Engineer: The target is a carrier domain-containing protein from Verrucomicrobiae: METQTLIERFLVEEILVGTREALGATEPLVGPGGLLDSLGLLRLIQFLEETFQIRVGDGDVGEEHFGTLERLARFVDSKRAEGERS

The starting nanobody, numbered sequentially, is: QVQLVESGGGLVQPGGSLRLSCAASGFFIMIYRLSWVRQAPGEGFEWVSSIDVLGSTEDGDSAKGRFTTSRDDAKNTLYLQMSNLQPEDTGVYYCATSRPYDPPDDYSSWGQGTQVTVSS

Analyst: All structures and effects here come from computational prediction, with no binding measured.

Engineer: Binder R99, in CDR3, salt-bridges target D58 and hydrogen-bonds to the backbone of target V56. Could R99->F give a tighter hold?

Analyst: No, the predicted hold is looser, with no reliable pose. Phenylalanine can form neither polar link, which probably explains it.

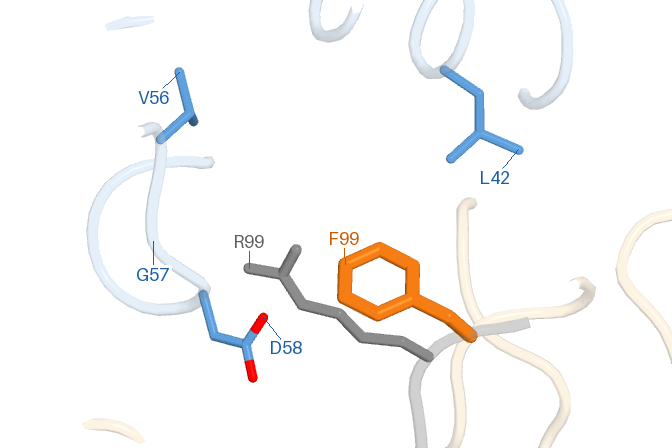
R99->F near target V56 and D58, with the old side chain gray, the new one orange and target residues blue. Dashes in these pictures mark polar contacts in a single prediction; the text goes by what most predictions agree on, which may be fewer bonds.

Engineer: Binder I31, in CDR1, rests against target L41, L42 and V61. Is I31V paired with alanine at 99, I31->V/R99->A, tighter or looser than the parent sequence?

Analyst: Looser, in the prediction, and its placement is uncertain. Losing arginine again may contribute, but the substitutions cannot be separated.

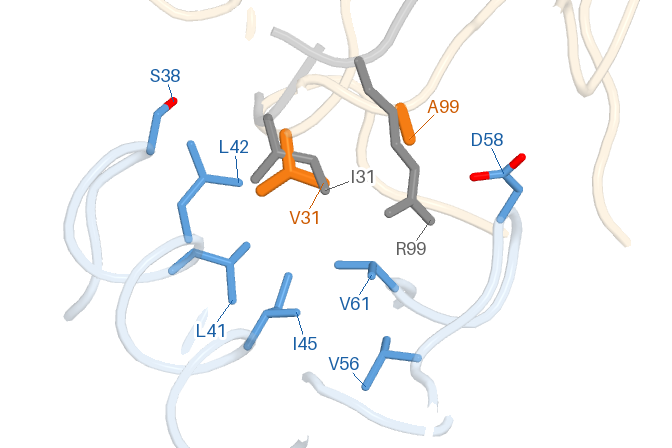
I31->V/R99->A beside target L41, L42, D58 and V61.

Engineer: Binder M30 touches target D37, S38 and L41, and its backbone hydrogen-bonds to S38. Binder P100 meets target L42. What is predicted for M30->L/P100->I?

Analyst: Decline. No dependable pose emerges to show which substitution is responsible.

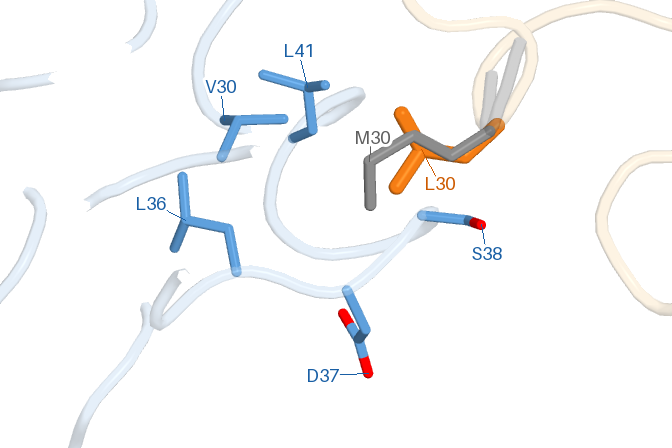
M30->L beside target D37, S38 and L41.

Engineer: Binder Y32, in CDR1, lies against target D58 and hydrogen-bonds to it. Does Y32->F strengthen or weaken the complex?

Analyst: It strengthens the modelled complex and enters the parent sequence. The ring still meets D58. With binder R99 and S108 already serving that carboxylate, the hydroxyl may have cost more to bury than its bond returned.

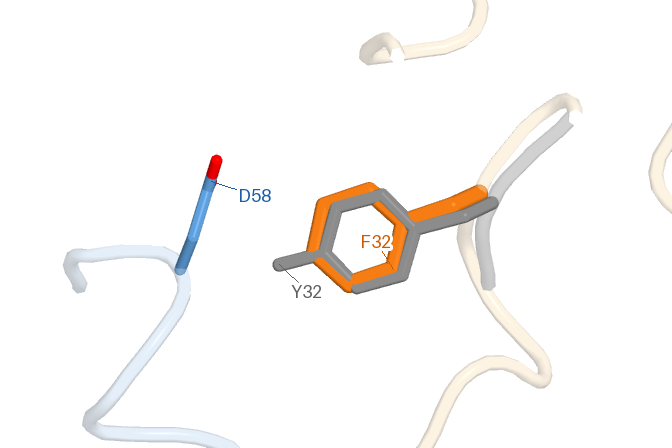
Y32->F beside target D58.

Engineer: Binder F32 now leans on target D58, while binder Y101 has no lasting target contact. Could F32->P/Y101->F tighten the hold?

Analyst: No, a far looser hold is predicted, without a clear pose. Proline removes the ring and may distort CDR1, though its effect is not isolated.

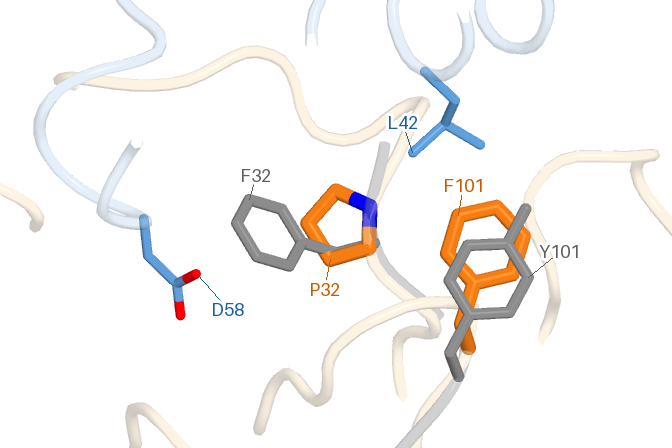
F32->P/Y101->F overlaid on the earlier pose, near target L42 and D58.

Engineer: Is F32->I, replacing that same ring against target D58, tighter or looser?

Analyst: Far looser, computationally, with no trustworthy placement. Isoleucine branches right beside the backbone, a shape that may fit poorly here.

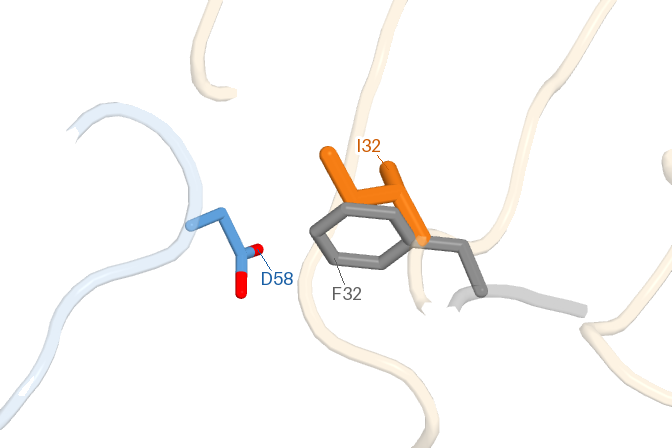
F32->I beside target D58.

Engineer: Binder S108, in CDR3, hydrogen-bonds to target D58. What is the prediction for S108->L?

Analyst: Decline, and a large one. Leucine touches D58 but cannot hydrogen-bond, and binder R99 loses its salt bridge. Binder F27, I31 and F32 gain contacts, which apparently cannot compensate for depriving the carboxylate of polar partners.

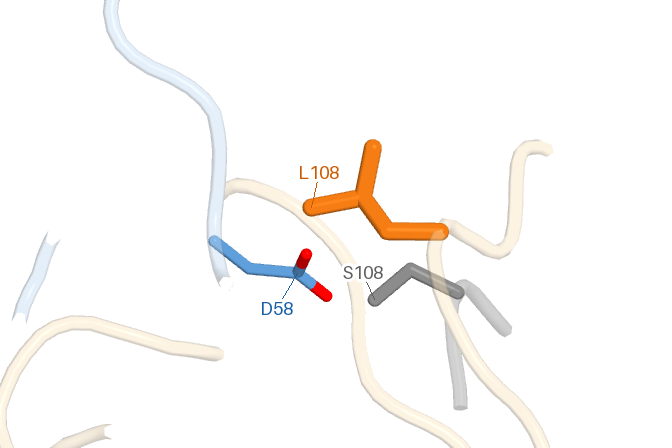
S108->L beside target D58.

Engineer: Returning to the binder ring on target D58, does F32->E strengthen or weaken the complex?

Analyst: It greatly weakens the predicted complex. Glutamate puts a negative charge near D58, so repulsion is the likely cause.

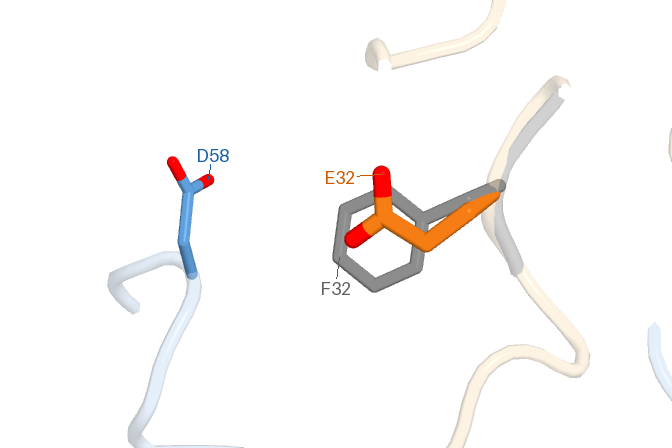
F32->E beside target D58.

Engineer: Binder F28, in CDR1, contacts target V30, G31, V61, G62 and E63, sharing a backbone hydrogen bond with V61. Could F28->W tighten the hold?

Analyst: Yes, the predicted hold is tighter, and W28 is carried forward. It keeps the backbone bond and gives up target G31 while reaching L41 and F66. Binder M30 also gains target V30. The larger ring probably fills this hydrophobic patch better.

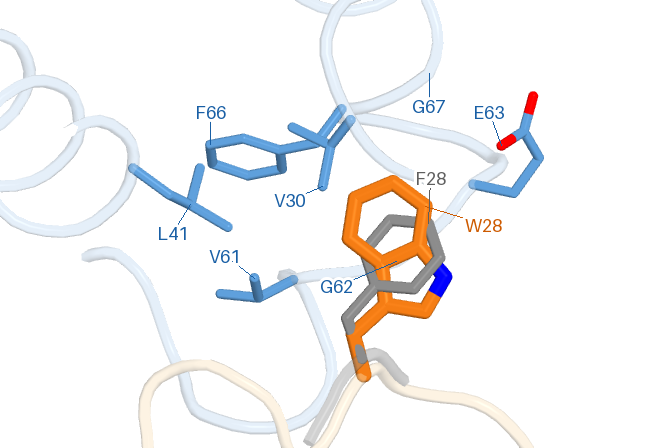
F28->W among target V30, L41, V61, E63 and F66.

Engineer: Binder G26, in CDR1, only grazes target G59. Is G26->I tighter or looser than the updated parent sequence?

Analyst: Far looser in the prediction, with no settled pose. The loop may need glycine's small size or backbone freedom.

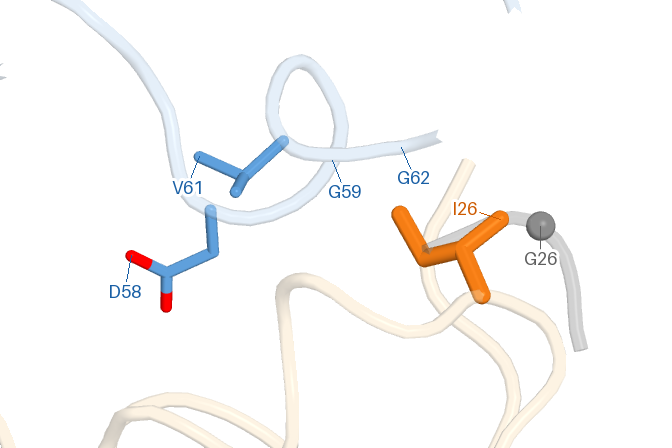
G26->I overlaid on the earlier pose, near target D58 and G59.

Engineer: Binder W28 covers the patch including target L41 and F66. What is expected of W28->Y?

Analyst: Decline. Tyrosine keeps the backbone bond and adds a hydrogen bond to target E63, but loses L41 and F66. Hydrophobic reach seems to be worth more here.

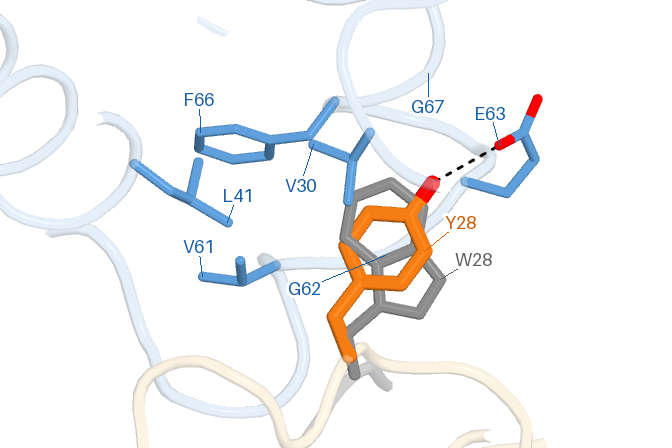
W28->Y among target L41, V61, E63 and F66.

Engineer: Binder F32 touches target D58, and binder S108 hydrogen-bonds to it. Does F32->I/S108->F strengthen or weaken the complex?

Analyst: It sharply weakens the modelled complex. I32 holds no steady contact and F108 meets D58 without a hydrogen bond, although binder I31 gains target S38. Isoleucine was already damaging alone, so the share due to F108 is unclear.

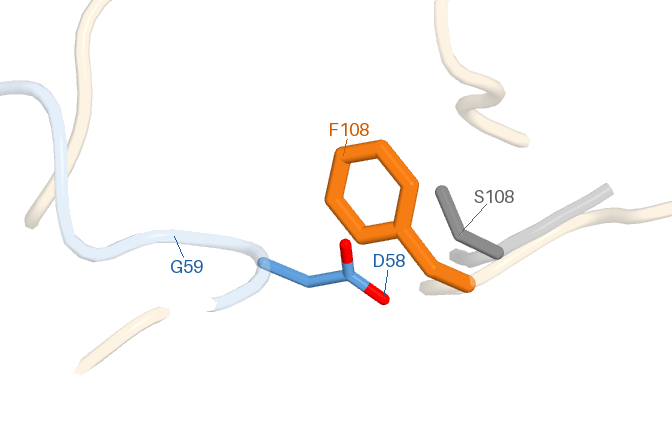
S108->F near target D58 and G59.

Engineer: Could S108->R, again replacing the serine bonded to target D58, give a tighter hold?

Analyst: Yes, a tighter hold is predicted, and R108 joins the parent sequence. It lies against D58 and forms a salt bridge. Since leucine also touched D58 and fared badly, the positive charge probably makes the difference.

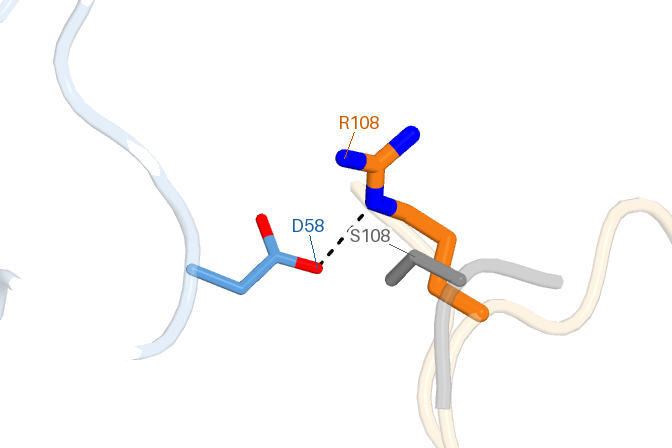
S108->R beside target D58.

Engineer: Binder I29 has no persistent target contact, and binder P100 rests on target L42. Is I29->L/P100->H tighter or looser?

Analyst: Tighter, by prediction, so both substitutions stay. L29 still lacks a steady contact and H100 still meets L42. The contacts neither explain the gain nor show which substitution provides it.

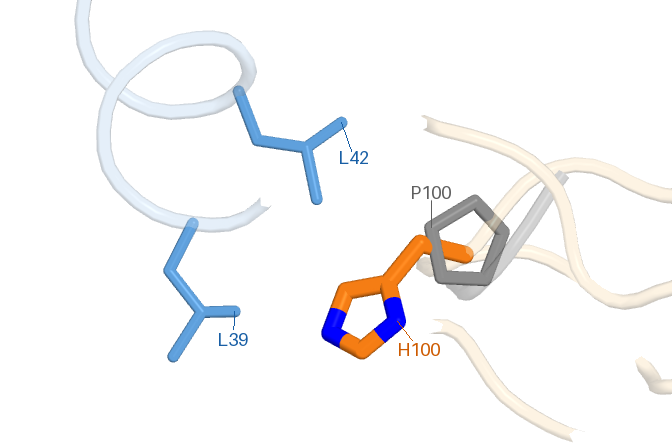
P100->H near target L39 and L42.

Engineer: Binder I31 sits against target L41, L42 and V61. What verdict describes the prediction for I31->L?

Analyst: Decline, by a wide margin. Leucine retains those neighbors and adds target I45, so the contacts alone do not account for it. The site may require isoleucine's particular shape.

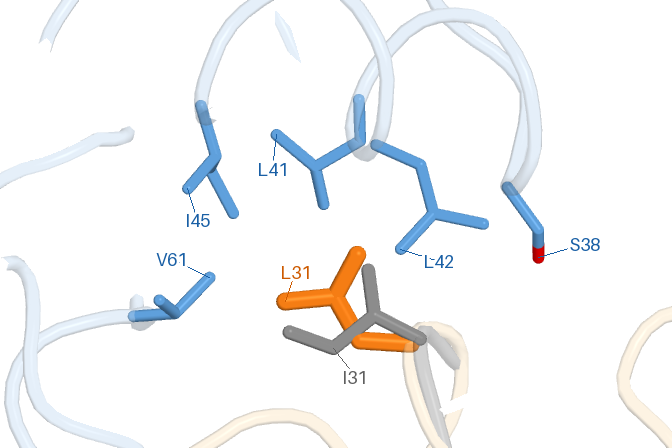
I31->L among target L41, L42, I45 and V61.

Engineer: Binder L54, in CDR2, touches target L39. Binder R99 salt-bridges target D58 while lying near the like-charged target R55. Does L54->N/R99->K strengthen or weaken the complex?

Analyst: It weakens the computed complex considerably. Lysine keeps the bridge and avoids R55, but N54 loses L39. The cost could come from that lost hydrophobic contact, from replacing arginine, or both.

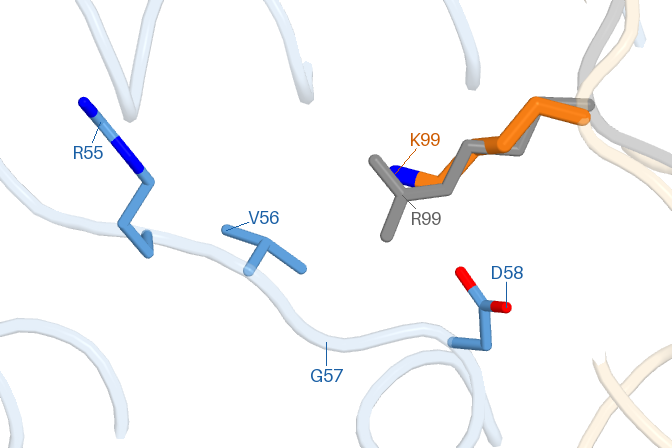
R99->K near target R55 and D58.

Engineer: Could I31->W, at the position facing target L41, L42 and V61, tighten the hold?

Analyst: No, the predicted hold is far looser. Tryptophan adds target I45 and D58, but binder W28 loses target L41 and binder M30 loses target V30. Its bulk probably displaces its neighbors.

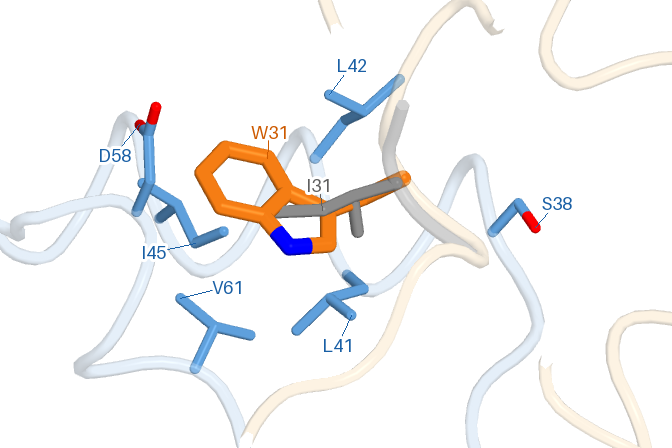
I31->W among target L41, L42, I45, D58 and V61.

Engineer: Binder H100 leans on target L42. Is H100->S tighter or looser than the parent sequence?

Analyst: Looser, as modelled. Serine makes no steady target contact, probably because it is too small to cover L42 as histidine and proline do.

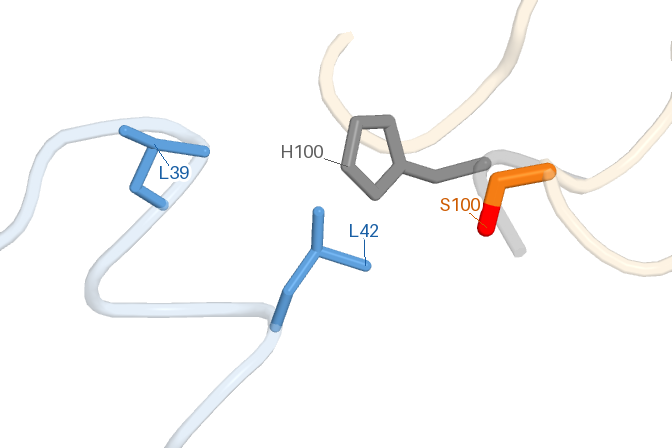
H100->S near target L39 and L42.

Engineer: Binder F32 still rests on target D58. What is the predicted consequence of F32->L?

Analyst: None. It fares about the same, so F32 stays. Leucine only brushes D58, while binder R99 gains packing there and binder R108 loses it. A ring appears dispensable, and leucine may succeed where isoleucine fails because it branches farther from the backbone.

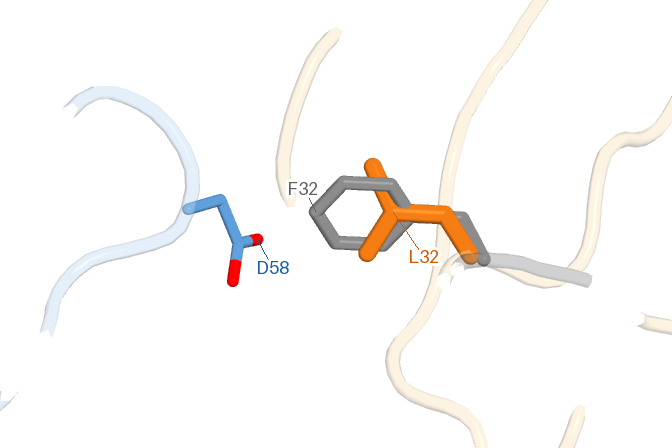
F32->L beside target D58.

Engineer: Which design is best overall?

Analyst: The one carrying F28->W/I29->L/Y32->F/P100->H/S108->R, predicted to be far better than the start, with a confidently modelled interface: QVQLVESGGGLVQPGGSLRLSCAASGFWLMIFRLSWVRQAPGEGFEWVSSIDVLGSTEDGDSAKGRFTTSRDDAKNTLYLQMSNLQPEDTGVYYCATSRHYDPPDDYRSWGQGTQVTVSS

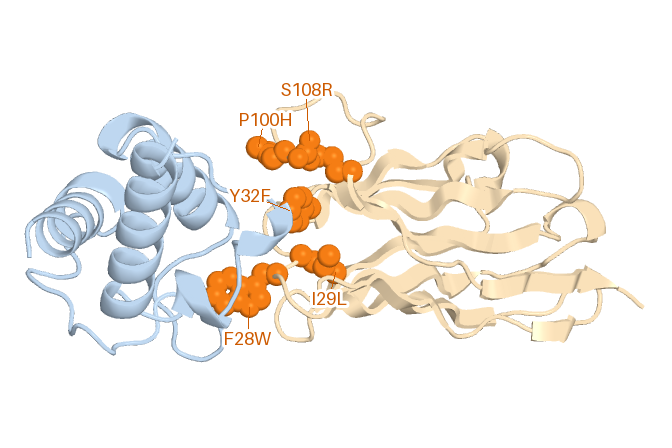
The final complex, with the target pale blue, the binder pale orange and side chains differing from the start as orange spheres.

Engineer: What does this target want from a binder?

Analyst: The predictions favor well-fitted hydrophobic cover around target V30, L41, L42, V61 and F66. That means tryptophan at binder 28 and isoleucine at 31, supported by M30, with backbone hydrogen bonds to target V61 and S38. Binder L54 covers target L39, and binder 100 needs enough bulk to meet target L42, with histidine favored in combination with binder L29.

Around target D58, they favor arginines at binder 99 and 108, beside phenylalanine or leucine at 32. On the binder, they argue against glutamate or isoleucine at 32, nonpolar residues at 99 or 108, leucine or tryptophan at 31, serine at 100, and isoleucine in place of G26.